Client: Which surface of the target does this minibinder cover?

Consultant: The target is a NifB/NifX family molybdenum-iron cluster-binding protein from Sedimentibacter. The binder lies across strand residues, neighboring loops and the edge of a helix, reaching from the target's N-terminus to its C-terminal tail. All structures and binding outcomes here are computational estimates, and none has been measured.

Client: The target sequence is: MKIALPAGEKNMNSDVYESYGRSPYIFMYNSVTKESEFLDNSAVLNQGAAGIRVSQVVADNGVKVLIAPRCGENAQKILNNAEVLIYQSVPGTLQHNINEYFSDNLKLLNDFHPGFHGK

The starting binder, 81 residues long, is: SDEASPEETARDKAALARYLRAQGLGERARWLERLSEMPPAERLDFLRMLDRYVKHQRELPERERRYLRRRIRRLRRAARA

Structure prediction before any mutation:
Amino acid sequence: MKIALPAGEKNMNSDVYESYGRSPYIFMYNSVTKESEFLDNSAVLNQGAAGIRVSQVVADNGVKVLIAPRCGENAQKILNNAEVLIYQSVPGTLQHNINEYFSDNLKLLNDFHPGFHGK
Amino acid sequence: SDEASPEETARDKAALARYLRAQGLGERARWLERLSEMPPAERLDFLRMLDRYVKHQRELPERERRYLRRRIRRLRRAARA
């Protein structure tokens, strides 16, 4: 599965970027092949609706899991439509957060509301 | 060792796929129904991701969460064979 994290630098040992929607790079990690890459997102940073644009890039790249500090409502709508699971990052590096994800230490942020029919 | 029958495997996939569709995860449900078409490493990776997802479903009653996770565990054992 492809996992994405917002990054301020092209370095796995840099911290997860605080503002998902304004991230200069998106770090992509494949949990099966262990291959990784950084997508340059800097060209869209000063455009309106930056969080929406970043979320479309994430979805279009076949990402299945996003690890980010927070995700705005409009970005979450796009990611939910693409069935991207969103986990809340913790303070620390891209590598640390990937390790925390695999250790089940991150909270899920998406609220898909299970098909529960309350009365 | 007690291997899951094809019928038991199909029931596990159907129950999990129904749940995933109810969650708005139709693409994941489709991948689950076609699990045998995945390479083995991708099957295990996918099933671990589903287990993690189900584990975090706080509005799901604990009994139902355990039930779904037991089905995933059976599928993971079959995928290792």

What about A22K/R28V/D45H? Binder A22 grazes target H113 and P114. Binder R28 rests against K64 and L85 and hydrogen-bonds to the backbones of K64 and E83. Binder D45, in helix 3, bonds to S31 and the M1 backbone and touches V32.

Consultant: Predicted binding is much weaker, with no reliable pose. Histidine may fit poorly in the aspartate's polar site, but these replacements can't be judged separately. The starting design remains the current lead.

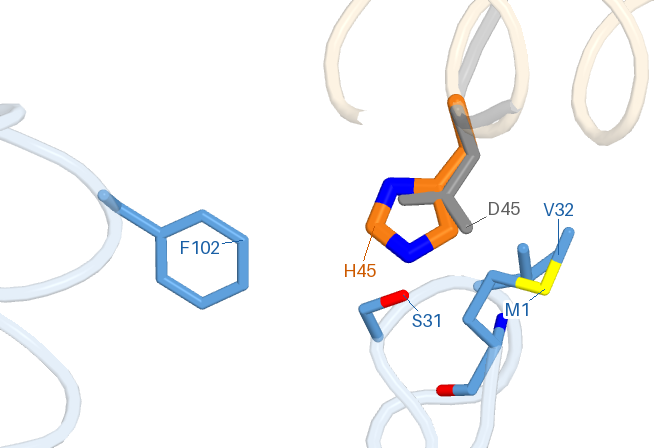
D45H overlaid on the earlier design's pose near target M1, S31, V32 and F102, with the old side chain gray, the new one orange and target residues blue. Throughout, dashed lines are the polar contacts of just the one model drawn; the discussion ignores those that don't recur across predictions.

Client: And L25R/R28L? This changes binder R28 along with L25, a loop residue lying against target E83 and F112.

Consultant: The candidate underperforms in silico and has no dependable placement. A charged arginine may be a poor substitute for leucine beside the F112 ring, though the pair alone can't establish that.

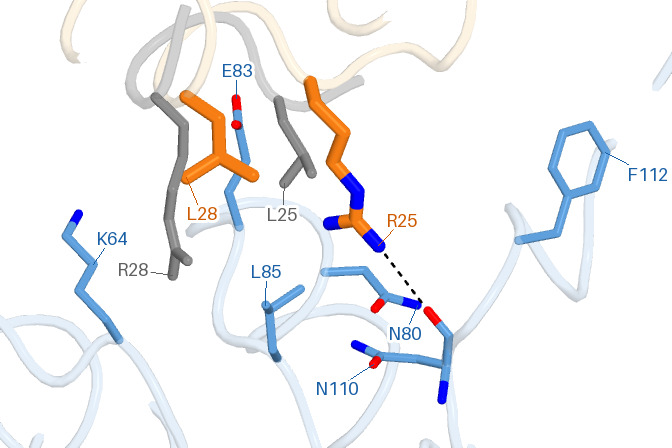
L25R/R28L with target K64, N80, E83, L85, N110 and F112.

Client: What does R48F do? Binder R48, in helix 3, has no lasting contact with the target.

Consultant: It is expected to reduce affinity. The ring reaches target Y101 and F102, but binder R52 loses its packing and a hydrogen bond with the Y101 side chain. The new contact seems to come at a neighbor's expense.

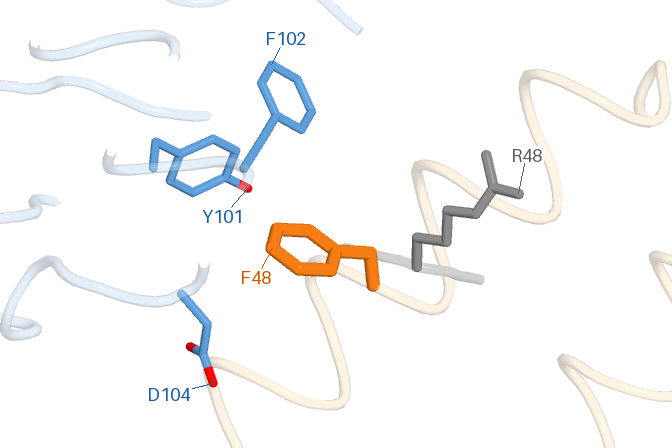
R48F with target Y101, F102 and D104.

Client: What about R28L alone, replacing the helix 2 arginine that contacts target K64, E83 and L85?

Consultant: It comes out ahead in the prediction and becomes the current lead. L28 keeps only the bond from its backbone to E83. Binder E27 gives up a salt bridge to K64 but now packs against E83 without the close approach of like charges, and binder M49 reaches V65. Removing a positive charge beside K64 may let the region settle. This also implicates L25R in the earlier pair's setback.

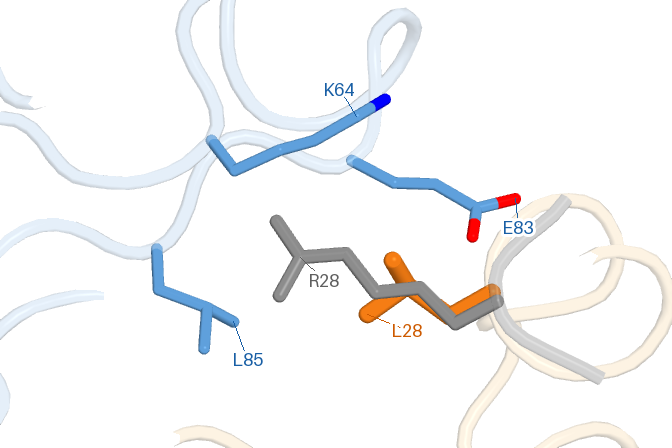
R28L with target K64, E83 and L85.

Client: How does R52I/Y53F/R58P fare? Binder R52 hydrogen-bonds to target Y101, touches Y101, F102 and D104, and forms a salt bridge with D104. Binder Y53 sits against L85 and L108, while loop residue R58 makes no regular contact.

Consultant: Predicted binding is stronger, and all three carry forward. I52 nestles against Y87, Y101 and F102, F53 adds F112 to its partners, and P58 stays clear. Binder R48 now touches F102 and H56 engages D104, while D45 stops packing against M1. Nonpolar side chains plausibly suit this aromatic patch, although no single replacement can take the credit.

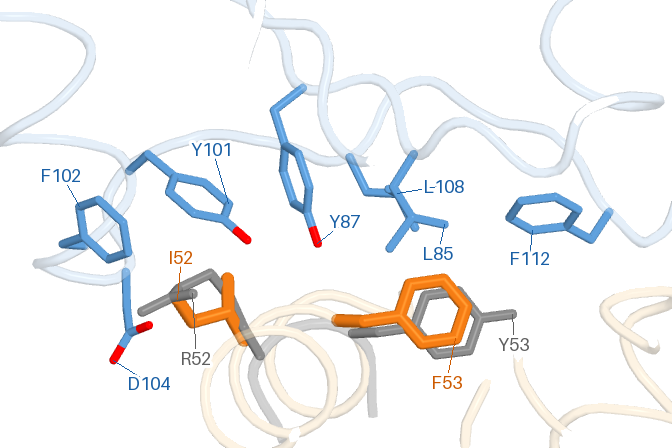
R52I and Y53F with target L85, Y87, Y101, F102, D104, L108 and F112.

Client: And E27Y? Binder E27 leans on target E83 and bonds to it through its own backbone.

Consultant: That is predicted to be strongly deleterious, leaving no credible pose. A backbone bond could in principle survive the swap, so perhaps the rigid ring disturbs how the start of helix 2 approaches E83.

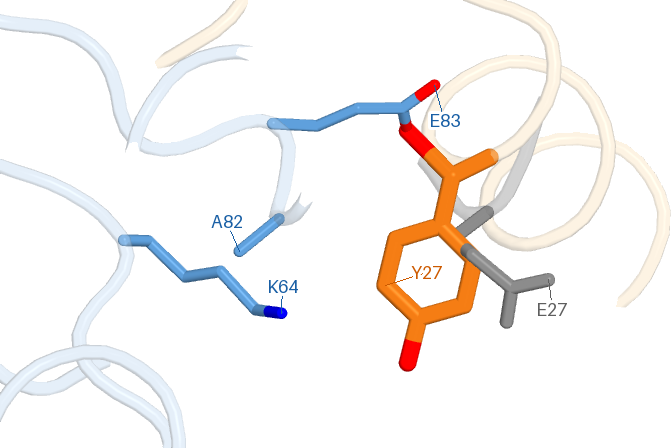
E27Y with target K64, A82 and E83.

Client: What does R48F do in the current lead, where binder R48 touches target F102 and lies near the similarly charged K34?

Consultant: It falls far behind in the prediction, and the complex is no longer modelled with confidence. Any relief of repulsion appears to be outweighed. Since binder 52 is now isoleucine, competition with R52 can't be the whole explanation for phenylalanine's poor showing.

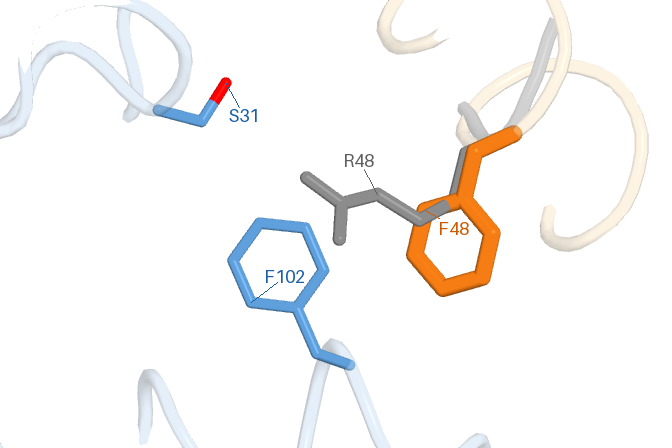
R48F overlaid on the earlier design's pose, with target S31 and F102.

Client: Consider Q23R/L25Q/M49F. Binder Q23, in helix 1, hydrogen-bonds to target H113, L25 rests on E83 and F112, and M49 fits among M1, K64, V65 and L85.

Consultant: Affinity is expected to drop sharply, and no convincing pose emerges. Phenylalanine may be too rigid for the methionine's niche, or glutamine too polar beside F112. The causes can't be separated.

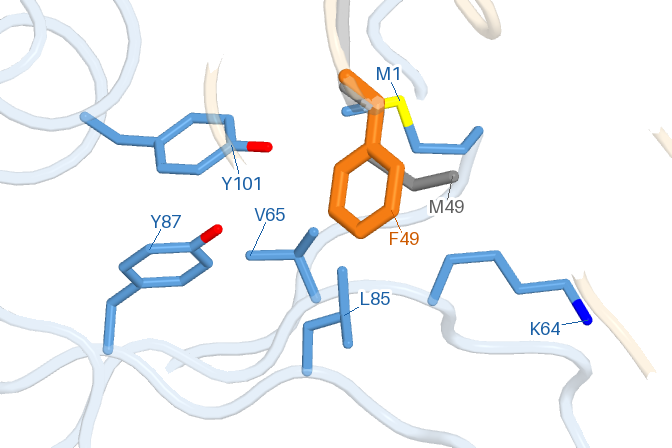
M49F overlaid on the earlier design's pose, with target M1, K64, V65, L85, Y87 and Y101.

Client: What about L25M/E27F/W31F? Binder L25 and E27 both meet target E83, L25 also meets F112, and W31 lies against K64.

Consultant: This candidate underperforms badly in silico, with its placement unresolved. The ring at 27 is a suspect given the tyrosine result, but the other replacements could contribute.

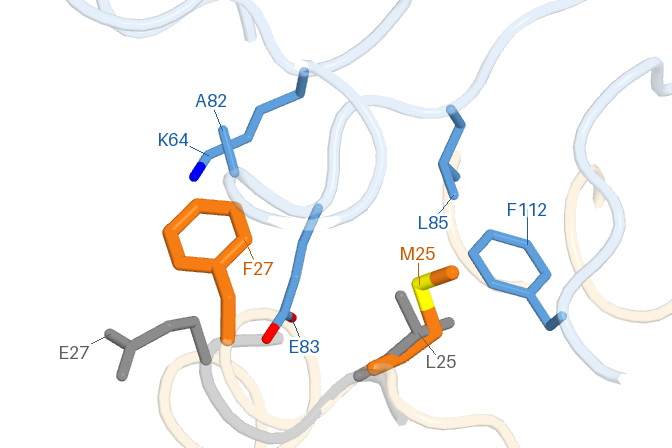
E27F and L25M overlaid on the earlier design's pose, with target K64, A82, E83, L85 and F112.

Client: And I52W, where the binder's isoleucine contacts target Y87, Y101 and F102?

Consultant: Predicted binding is far weaker, without a trustworthy pose. Tryptophan probably overfills the space between those rings, so being hydrophobic seems insufficient here.

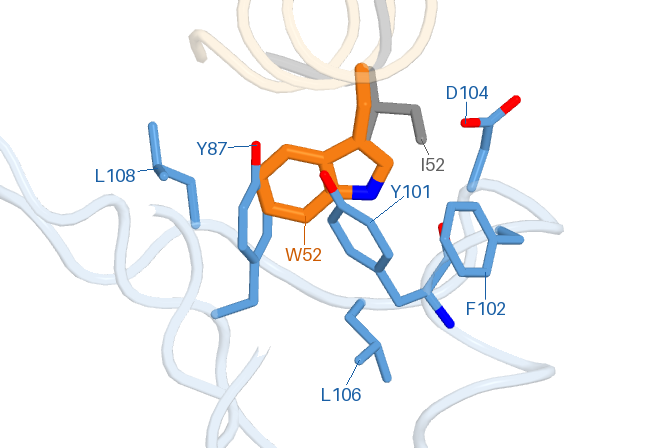
I52W overlaid on the earlier design's pose, with target Y87, Y101, F102, D104, L106 and L108.

Client: How about A41L/D45R? Binder A41 just brushes target V32, while D45 touches V32 and bonds to S31 and the M1 backbone.

Consultant: The pair is expected to reduce affinity greatly, and it finds no secure position. Arginine can't accept hydrogen bonds as aspartate does, and leucine might crowd V32. Either could be responsible.

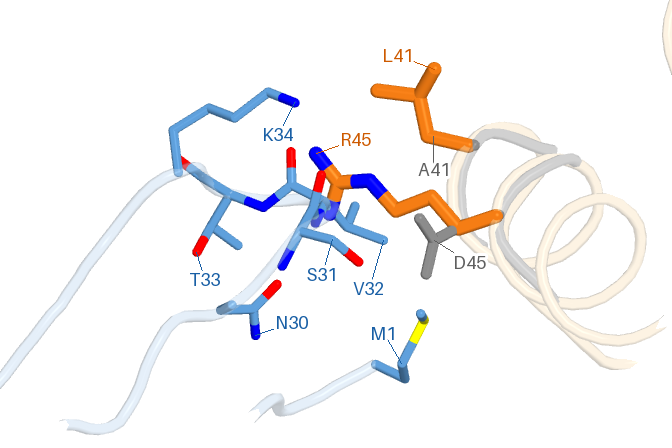
A41L/D45R overlaid on the earlier design's pose, with target M1, N30, S31, V32, T33 and K34.

Client: What happens with E27R? The binder's glutamate has its packing and backbone bond with target E83.

Consultant: It is predicted to be beneficial and joins the current lead. R27 makes the same contacts, so they don't explain the gain. A flexible, positive side chain may simply suit the acidic E83 better, though no salt bridge appears.

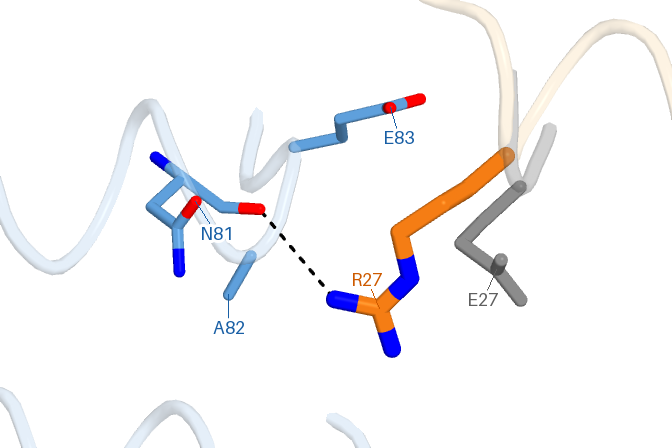
E27R with target N81, A82 and E83.

Client: And D45N/F53Y? Binder D45 engages target M1, S31 and V32. Binder F53 packs against L85, L108 and F112, and its backbone bonds to Y87.

Consultant: The candidate comes out far behind in the prediction. N45 keeps S31 and V32 but loses the M1 bond, while Y53 keeps L85 and L108 but loses F112 and Y87. The aspartate's charge may matter, or the added hydroxyl may shift the ring, or both.

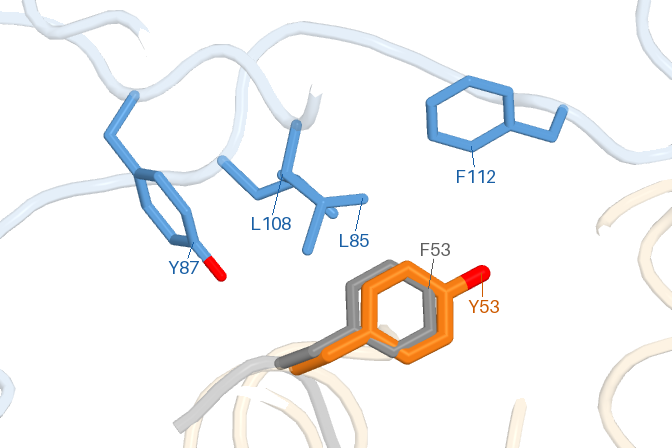
F53Y with target L85, Y87, L108 and F112.

Client: What about R48M? In the current lead, binder R48 only skims target F102.

Consultant: It underperforms in silico, even though methionine packs against F102. The contacts don't account for that. With both nonpolar replacements trailing, this position may prefer a polar side chain that can face water.

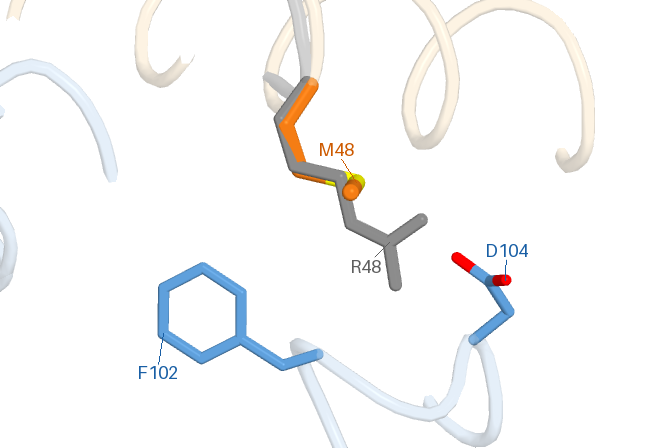
R48M with target F102 and D104.

Client: How does Q23F/E59N do? Binder Q23 now has only glancing contact with target F112 and H113, and loop residue E59 has no consistent partner.

Consultant: It is expected to enhance affinity, so both are kept. F23 lies against H113 and P114. N59 touches H113 and hydrogen-bonds to D111 and the F112 backbone, and the backbone of binder A22 bonds to that of G115. Together they appear to grip the target's tail, perhaps helped by removing a negative charge near D111.

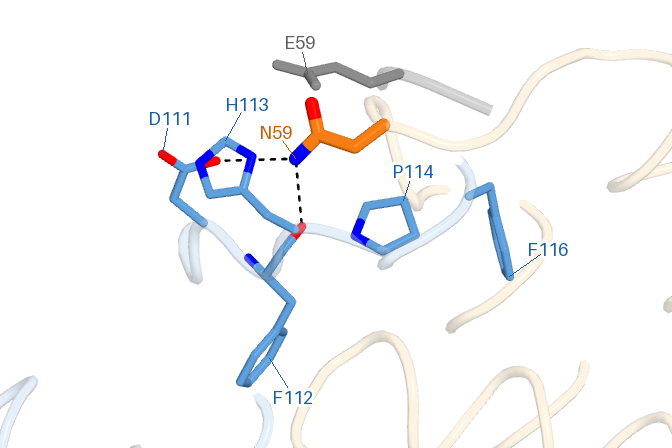
E59N with target D111, F112, H113, P114 and F116.

Client: And F23R/K55R? Binder F23 rests on target H113 and P114, while K55 packs against D104 and forms a salt bridge with it.

Consultant: The pair is predicted to be neutral, and the current lead stands. R55 preserves the D104 contacts. R23 touches F112 and P114 and bonds to the F112 backbone, while binder N59 loses its bond to that backbone. The exchange may roughly cancel out.

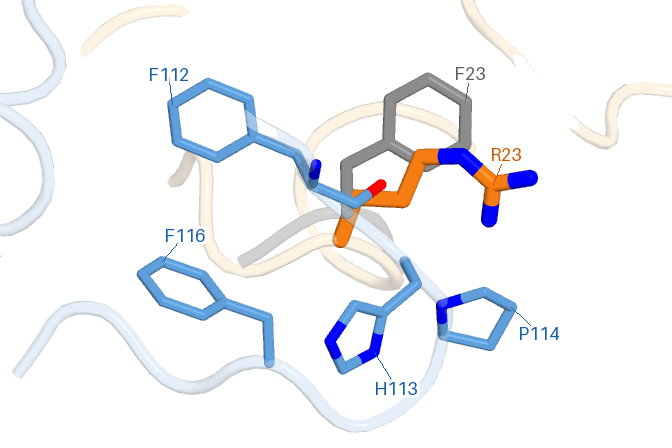
F23R with target F112, H113, P114 and F116.

Client: What about L25F/F53D/N59R? All three binder residues contact target F112. L25 also meets E83, F53 meets L85, Y87 and L108, and N59 meets D111 and H113.

Consultant: Predicted binding is much weaker, and the pose is uncertain. Placing aspartate against two leucines is chemically the most suspect change, but it isn't isolated here.

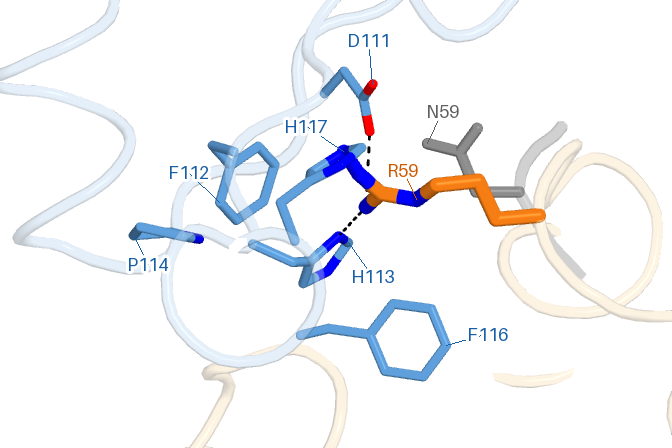
N59R with target D111, F112, H113, P114, F116 and H117.

Client: And H56Y? Binder H56, in helix 3, touches target D104 and hydrogen-bonds to the backbones of D104 and L106.

Consultant: It is predicted to be deleterious. Y56 retains the D104 contacts but loses the L106 bond, and binder R48 is no longer close to K34. The larger ring may sit awkwardly against this target loop.

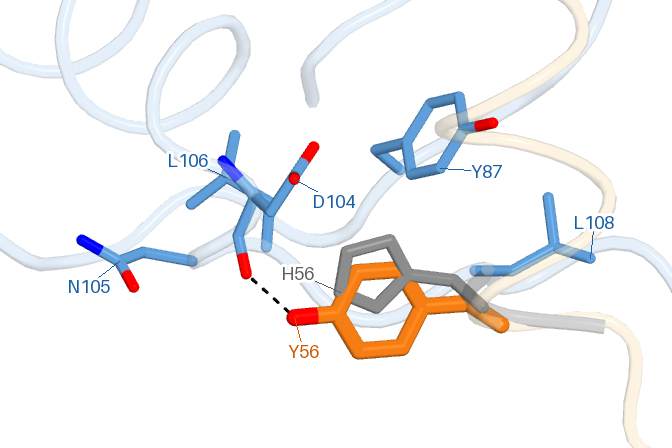
H56Y with target Y87, D104, N105, L106 and L108.

Client: How about F23L/H56Q? Binder F23 contacts target H113 and P114, and H56 has those links to D104 and L106.

Consultant: This candidate outperforms in silico and becomes the current lead. L23 spans F112, H113 and P114, while Q56 keeps the D104 backbone bond and packs against Y87. It too lacks the L106 bond, so that bond looks dispensable. A closer fit at either position could explain the gain.

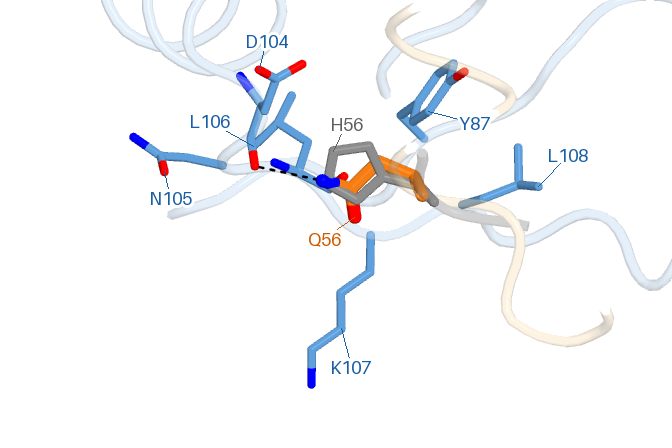
H56Q with target Y87, D104, N105, L106, K107 and L108.

Client: Which design is best overall?

Consultant: That one, carrying Q23L/E27R/R28L/R52I/Y53F/H56Q/R58P/E59N. Its predicted binding is far stronger than the starting design's, and its interface is modelled with confidence.

Its sequence is: SDEASPEETARDKAALARYLRALGLGRLARWLERLSEMPPAERLDFLRMLDIFVKQQPNLPERERRYLRRRIRRLRRAARA

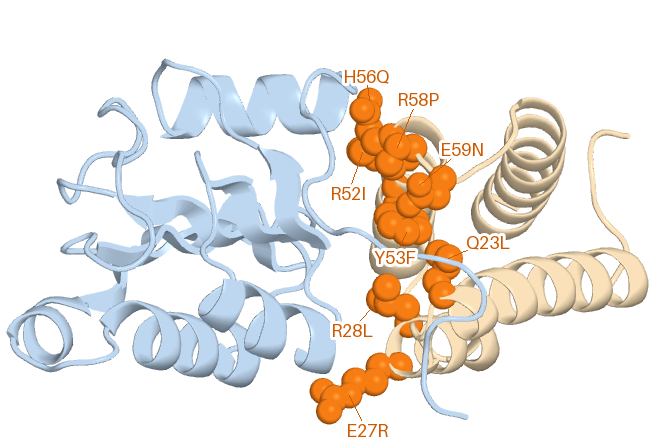
The whole final complex, with the target pale blue, the binder pale orange and side chains that differ from the start as orange spheres.

Client: What does this target want from a binder?

Consultant: The predictions favor a nonpolar center on binder helix 3: M49 against target M1, K64, V65 and L85, a compact I52 among Y87, Y101 and F102, and F53 over L85, L108 and F112. Polar binder residues flank it, with D45 at M1 and S31, a positive side chain at 55 for D104, and glutamine at 56 for the D104 backbone.

At target E83, they favor backbone bonds from binder residues 26 to 28, with leucine at 25 and 28 and arginine at 27. Along the target's tail, they favor binder L23 against F112 through P114 and N59 bonding to D111 and F112.

They disfavor aromatic rings at binder 27, phenylalanine or methionine at 48, tryptophan at 52 and tyrosine at 56. Every candidate replacing L25 or D45 also trails in the prediction, though always alongside other changes, so keeping both is the cautious choice.